Engineer: The target is a DUF2267 domain-containing protein from Alphaproteobacteria: MPMPWTYRHASKEWRAILDDLKDRMDLVSDNSAYTAMDGVLQVFRRRLTAQQGLDFASVLPSVPRAVFVADWRLAQPPMPFEDRGALVQEVKKIRQHHNLTPDNAIEATAWSLRRYIDRNDFERVLSRLPEGSVAFWHVDVTDPAEIARRIF

The starting binder is a nanobody: QVQLVESGGGLAKPGGSLRLSCVATGTISRILIRGWYRQAPGKDRELVAEILALDLTRYADSVKGRFTISRDDAKNAVYLQMSDLKSEDTAVYYCNILQLVRIGDSMEVQIYWGQGTRVTVSS

Folding the sequences together gives this model.
Amino acid sequence: MPMPWTYRHASKEWRAILDDLKDRMDLVSDNSAYTAMDGVLQVFRRRLTAQQGLDFASVLPSVPRAVFVADWRLAQPPMPFEDRGALVQEVKKIRQHHNLTPDNAIEATAWSLRRYIDRNDFERVLSRLPEGSVAFWHVDVTDPAEIARRIF
Amino acid sequence: QVQLVESGGGLAKPGGSLRLSCVATGTISRILIRGWYRQAPGKDRELVAEILALDLTRYADSVKGRFTISRDDAKNAVYLQMSDLKSEDTAVYYCNILQLVRIGDSMEVQIYWGQGTRVTVSS
Repeated sequence: MPMPWTYRHASKEWRAILDDLKDRMDLVSDNSAYTAMDGVLQVFRRRLTAQQGLDFASVLPSVPRAVFVADWRLAQPPMPFEDRGALVQEVKKIRQHHNLTPDNAIEATAWSLRRYIDRNDFERVLSRLPEGSVAFWHVDVTDPAEIARRIF
Repeated sequence: QVQLVESGGGLAKPGGSLRLSCVATGTISRILIRGWYRQAPGKDRELVAEILALDLTRYADSVKGRFTISRDDAKNAVYLQMSDLKSEDTAVYYCNILQLVRIGDSMEVQIYWGQGTRVTVSS
């Protein structure tokens, strides 16, 4: 029973995202890379209102989009952004007992996800989010092609 | 294994309405995406609607304003309310789910499809 092209694409895209995460994080398991990415997404969404989170999710690839909104509790006011070092420590605390979250978790997640997001859509959405959002997803690369959207 | 069973298809006149239902049974893990796709004869299966957590929804442009996806988590069910039906909506409609499952060190996507329910819209 053949899958529709859109779900064959989503499965291939998810595999590619996991492989990119593992490569950039220097991790060997899907679970470790997934756990770090999930932690990064949780830290970021704590800074957003519900509507801001839905706007951000709308430009994500299918599986990361679903992960971003999964189990999201909206009972607290948004937290302020902090410096990168503090944000990385926050990511590590989410999975403190069961993960190998690397120091570059935020950078690696941004590097990996940007390769599967339309650049103009992503930059437009980030510019409308709270101050600190652009910096959170920033990636320093020598060659901009490194984070160019991959064609599938 | 997860089984999806669609119901509610049938014959409708232009401007009419139908409500599709899909119930999931079996080994259900963490469902991330619930959706409806359709396939007209000779065409590729295309997205009609999907629903995520927080009731985040997405619709094909051709059905926006006419179709509404919804879910009932207690019944493991997803629904498609179709209104203002057009002949172009004639197709076999498939529900699907995407769940994320940890298998050892792997984090795998599992996608399941129903057998489909036929919708025919004609004068």

Where do they meet?

Analyst: Numbering runs sequentially along each chain, without an antibody scheme. CDR1 and CDR2 cover the target from R65 to L74. CDR3 reaches target W14, Y34 and S29 to N31, while the framework rests against target P4 and Y7. All structures and changes in binding here are computed predictions, unconfirmed by measurement.

Engineer: Take L54→M with M107→W. In CDR2, L54 touches target W72 and L74. In CDR3, M107 lies against target D30 and Y34, with backbone hydrogen bonds to W14 and D30.

Analyst: Predicted affinity rises, and this becomes the running best. M54 adds target V69. W107 keeps target W14 and Y34 and trades D30 for packing and a hydrogen bond with N31. Flexible methionine and the broad indole ring may both fit better, but their effects aren't separated.

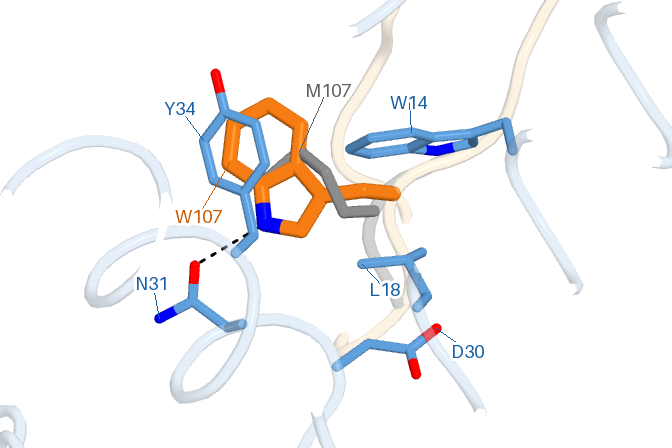
M107→W near target W14, N31 and Y34, with the old side chain gray, the new orange and target residues blue. In every panel, a dashed line is a polar contact in that particular model; a bond that most other predictions lack is treated as absent in the text.

Engineer: What about L32→N with D55→N? CDR1's L32 touches target A66, and CDR2's D55 has no lasting contact.

Analyst: The mutant ranks far lower and cannot be placed reliably on the target, so contacts don't reveal which mutation is responsible.

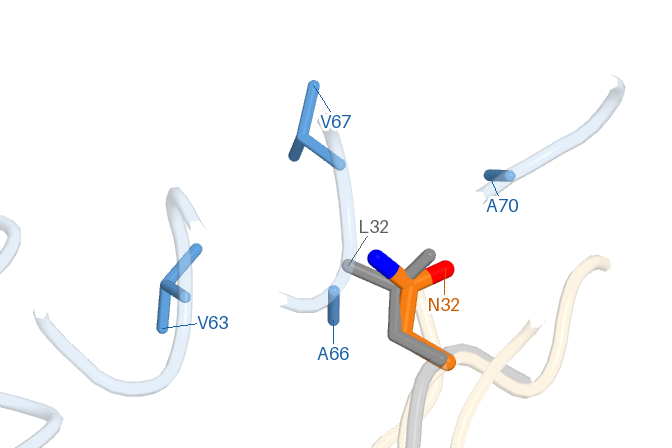
L32→N, overlaid on the earlier pose, near target V63, A66 and V67.

Engineer: And M54→L with S106→E? M54 touches target V69, W72 and L74, while CDR3's S106 only grazes target D30.

Analyst: Predicted affinity falls sharply. The leucine keeps only target W72, and E106 presses against target D30. Lost packing and repulsion between the acids could both contribute.

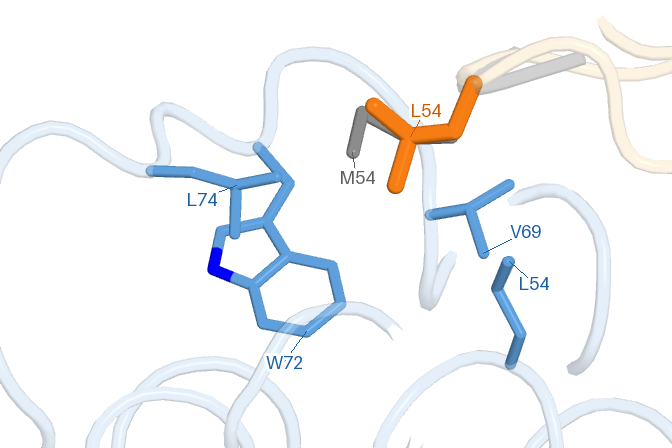
Binder M54→L among target V69, W72 and L74.

Engineer: Suppose M54→L comes with W107→R and I111→V. M54 sits as before, W107 engages target W14, N31 and Y34, and CDR3's I111 touches target Y7.

Analyst: That is predicted to be very harmful, with no dependable binding arrangement. Each mutation could weaken hydrophobic packing, though none is isolated.

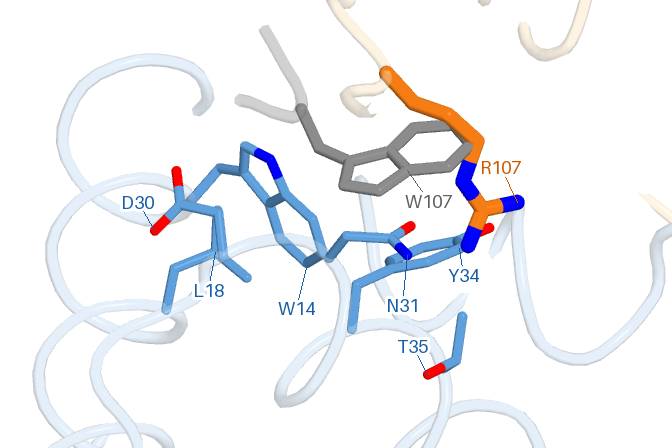
W107→R, overlaid on the earlier pose, near target W14, N31 and Y34.

Engineer: How does R102→L fare? That CDR3 arginine leans on target N31.

Analyst: It is predicted to be harmless, but brings no clear gain and isn't kept. Leucine touches target N31 too, suggesting that this contact needs no charge.

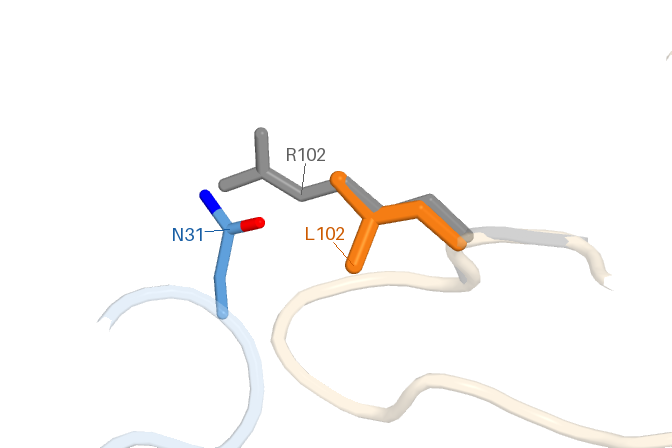
R102→L beside target N31.

Engineer: Consider I33→R, R102→N and W107→K. CDR1's I33 touches target A66, R102 meets target N31, and W107 lies against target N31 and Y34.

Analyst: The mutant ranks far lower, and its placement is uncertain. Putting charges where nonpolar side chains pack may be costly, but the blame can't be divided.

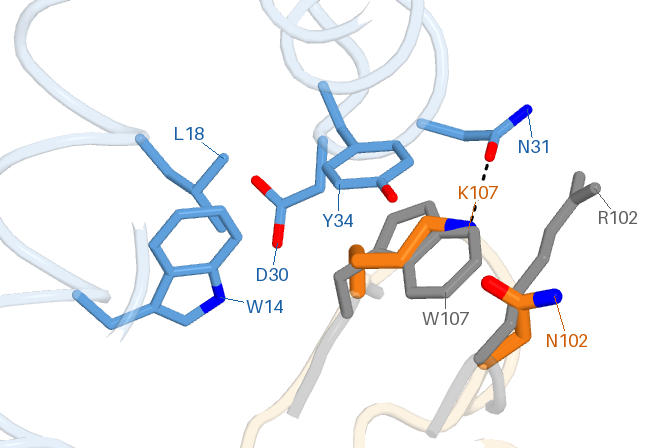
W107→K and R102→N near target W14, N31 and Y34.

Engineer: What of L52→W, R58→Q and I111→M? In CDR2, L52 touches target R65, A66 and V69, and R58 sits against the like-charged target R65. I111 touches target Y7.

Analyst: Predicted affinity falls steeply. M111 keeps target Y7, but W52 loses target V69 and Q58 makes no stable contact. Binder E50 loses its salt bridge to target R65, and binder I33 and L56 lose packing. Bulky tryptophan may disrupt this patch, outweighing any relief from repulsion.

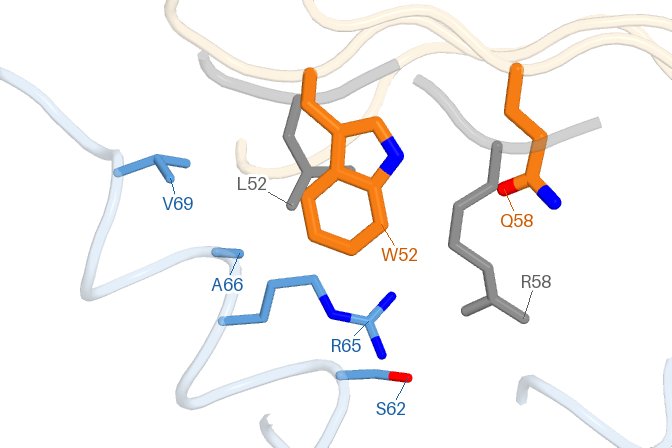
L52→W and R58→Q near target R65, A66 and V69.

Engineer: And L52→M, A53→V and R58→L? L52 and R58 start from those same contacts, and CDR2's A53 touches target V69.

Analyst: Together they are predicted to be very harmful. No convincing complex emerges, so crowding near target V69 is only a guess.

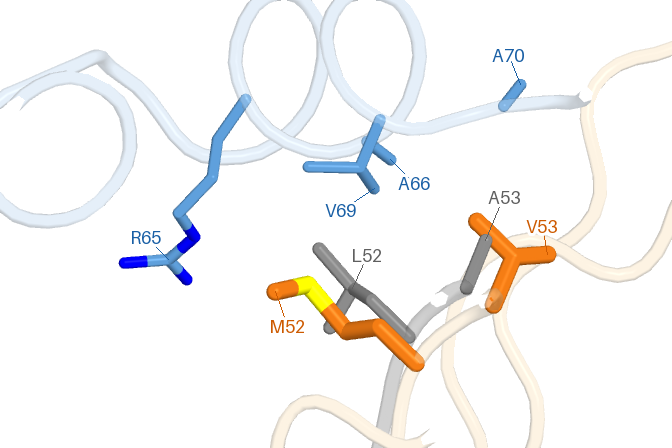
L52→M and A53→V near target R65, A66 and V69.

Engineer: What does L52→I do alone, at that spot against target R65, A66 and V69?

Analyst: It ranks far lower, with no trustworthy pose. Isoleucine matches leucine in size but branches closer to the backbone, so shape probably matters here beyond hydrophobicity.

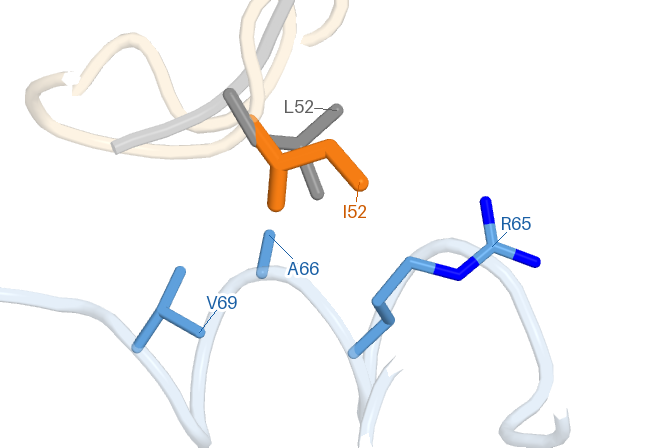
L52→I beside target R65, A66 and V69.

Engineer: Take R30→K, D105→G and W107→Y. CDR1's R30 forms a salt bridge with target D71. CDR3's D105 hydrogen-bonds to target S29 and the backbone of D30 and N31. W107 bonds to target W14 and N31.

Analyst: Predicted affinity falls a long way. K30 preserves the salt bridge, but G105 keeps only the backbone bond to target N31. Y107 holds target N31 and Y34 while losing W14. A looser CDR3 grip is a plausible cause.

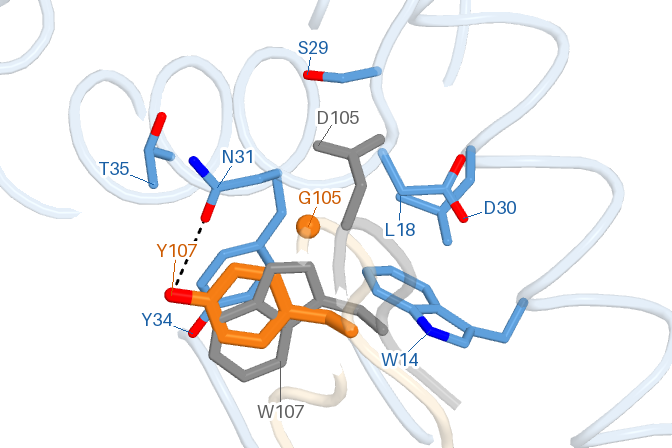
W107→Y and D105→G near target W14, S29, N31 and Y34.

Engineer: What about A53→G, removing the methyl group that touches target V69?

Analyst: It ranks higher and becomes the running best. The binder shifts, and G53 forms a backbone-to-backbone hydrogen bond with target V69. Binder R30 gains target Y34 and D38, and binder L32 gains target V67, although binder E50 and L52 let go of target R65. Glycine may let the backbone approach more closely.

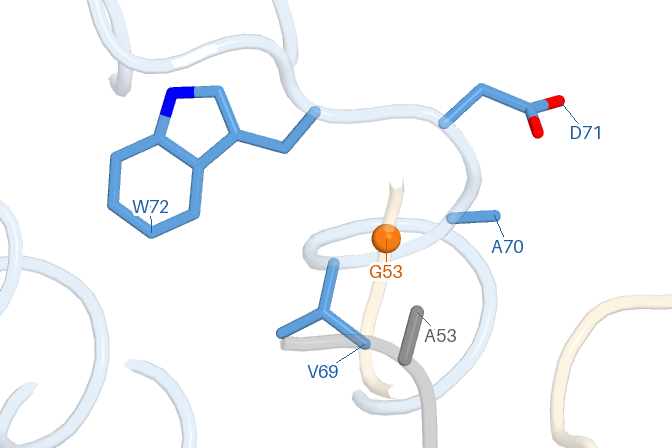
A53→G beside target V69, A70, D71 and W72.

Engineer: From there, how about M54→Q with D105→K? M54 now lies along target D71 to R73, and D105 bonds to target S29 and the D30 backbone.

Analyst: The pair is predicted to be very harmful, leaving the pose unresolved. Lysine cannot accept hydrogen bonds as aspartate does, and glutamine is more polar than methionine. Either could matter.

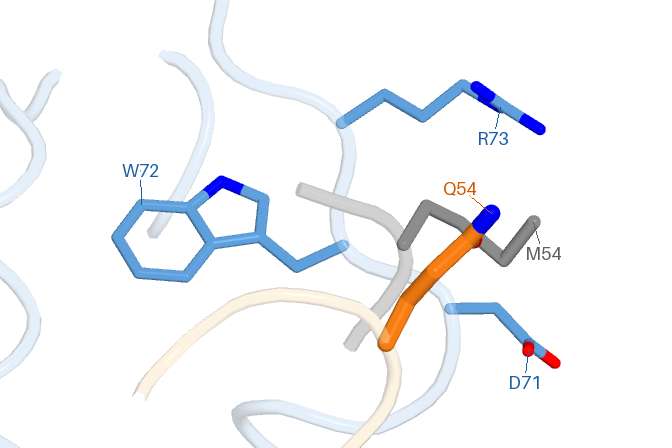
M54→Q near target D71, W72 and R73.

Engineer: Consider L32→N, G53→A and R58→K. L32 touches target A66, V67 and A70, G53 has its backbone bond to target V69, and R58 has no persistent partner.

Analyst: Predicted affinity rises, making this the running best. N32 only brushes target A66, but neighbouring binder I31 now settles against target Y34, A66 and V67. A53 again touches target V69, and binder R30 loses target D38. CDR1 may be repacking around I31, though no single mutation earns the credit. L32→N also appears in the much lower-ranked pair with D55→N, so either that partner or the context probably matters.

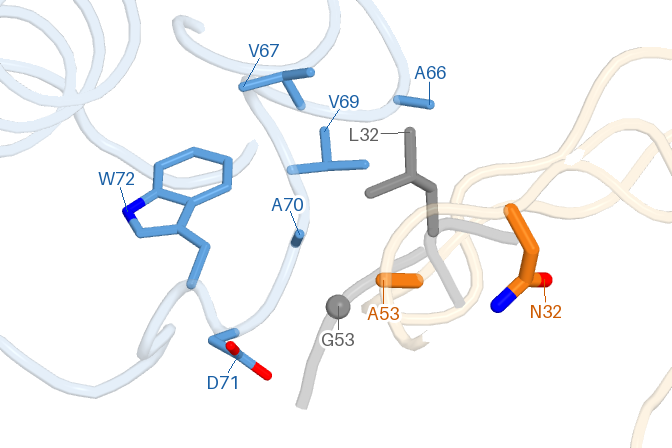
G53→A and L32→N near target A66, V67 and V69.

Engineer: With I31 against target Y34, A66 and V67, what does I31→L do?

Analyst: Predicted affinity holds about level, and the running best stays. L31 keeps only target V67, while binder D105 gains a hydrogen bond to the target N31 backbone. Isoleucine's exact packing seems dispensable.

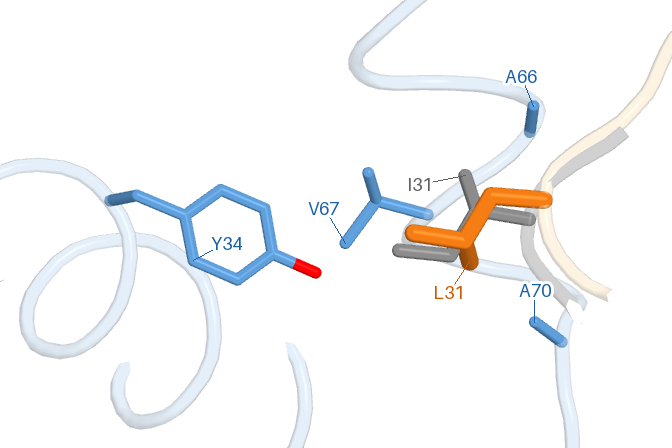
I31→L near target Y34, A66 and V67.

Engineer: And I33→F, D105→E and S106→G? I33 touches target S62 and A66, D105 bonds along target S29 to N31, and S106 now hydrogen-bonds to target D30.

Analyst: The mutant ranks far lower and has no reliable placement. A bulkier ring, a longer acid and a missing hydroxyl are all possible causes.

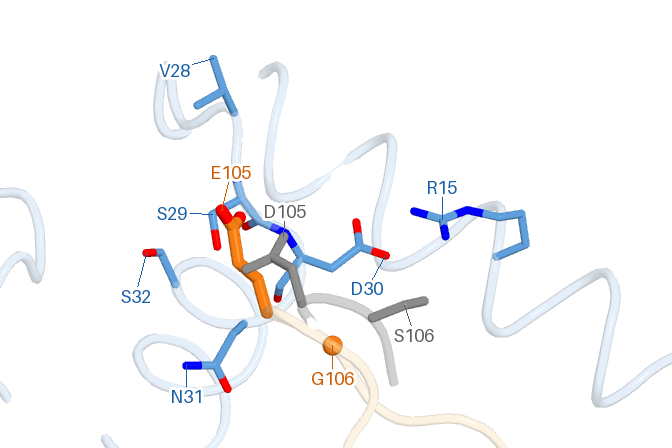
D105→E and S106→G, overlaid on the earlier pose, near target S29, D30 and N31.

Engineer: How does L52→I fare in this background, where L52 touches target R65, A66 and V69?

Analyst: Predicted affinity again falls sharply, with no clear pose. The same result in both backgrounds strengthens the inference that leucine's shape matters.

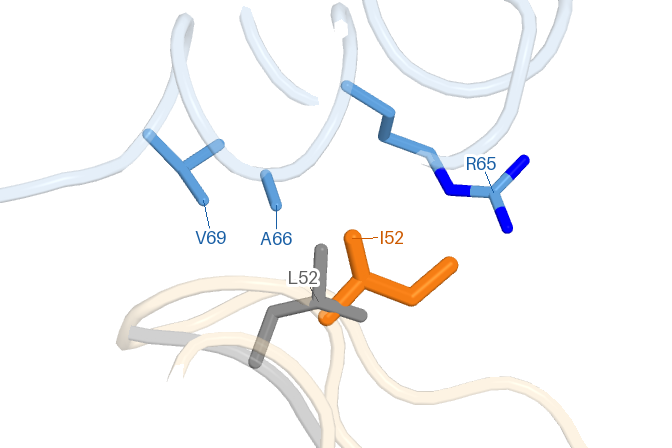
L52→I, overlaid on the earlier pose, beside target R65, A66 and V69.

Engineer: What about D105→Y? The aspartate bonds to target S29 and the backbone of D30 and N31.

Analyst: It is predicted to be very harmful on its own. The complex is too uncertain to read contacts from, but a large ring probably cannot reproduce the short carboxylate's hydrogen bonds.

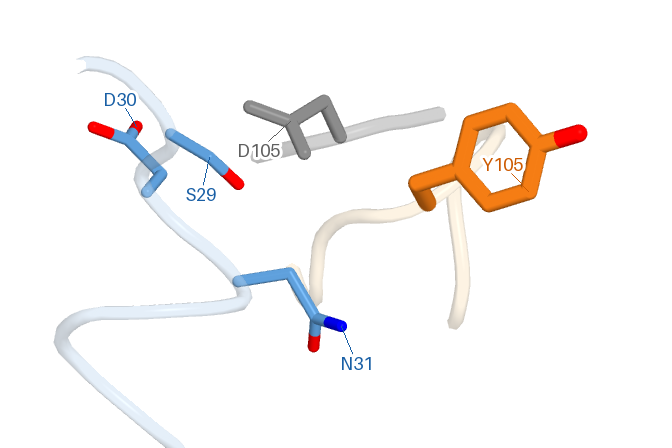
D105→Y, overlaid on the earlier pose, beside target S29, D30 and N31.

Engineer: Which design is best overall?

Analyst: The one carrying L32→N, L54→M, R58→K and M107→W. It ranks far higher than the start, with a confidently predicted interface: QVQLVESGGGLAKPGGSLRLSCVATGTISRINIRGWYRQAPGKDRELVAEILAMDLTKYADSVKGRFTISRDDAKNAVYLQMSDLKSEDTAVYYCNILQLVRIGDSWEVQIYWGQGTRVTVSS

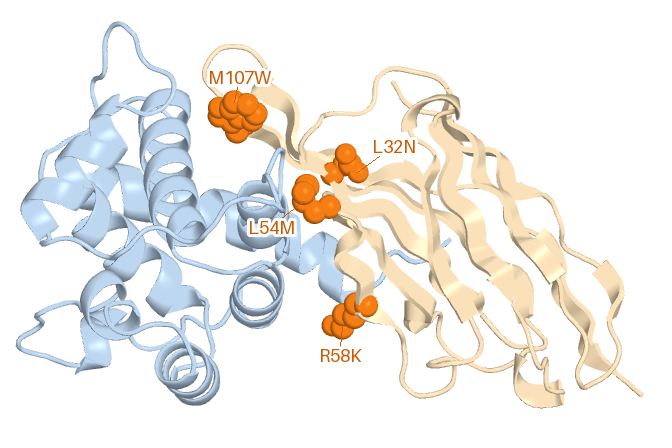
The final complex, with the target pale blue, the binder pale orange and side chains that differ from the start as orange spheres.

Engineer: So what does this target want from a binder?

Analyst: In CDR2, the predictions favor leucine at 52 against target R65, A66 and V69, and alanine or glycine at 53. In CDR3, they favor aspartate at 105, bonding along target S29 to N31. Methionine at 54, by target W72 and L74, and tryptophan at 107, by target W14, N31 and Y34, are predicted to be helpful as a pair.

Around these, binder I31 and I33 supply nonpolar packing near target A66, and binder R30 and E50 form salt bridges with target D71 and R65, respectively. Binder Y37, N96, L98, I111 and W113 surround target Y7. Binder positions 31 and 102 both tolerate leucine.

The clearest things to avoid are isoleucine at 52 and tyrosine at 105. With less certainty, since the mutations come in groups, the predictions also disfavor other replacements at those positions, positive charge at 107, arginine or phenylalanine at 33, and an acid at 106 beside target D30.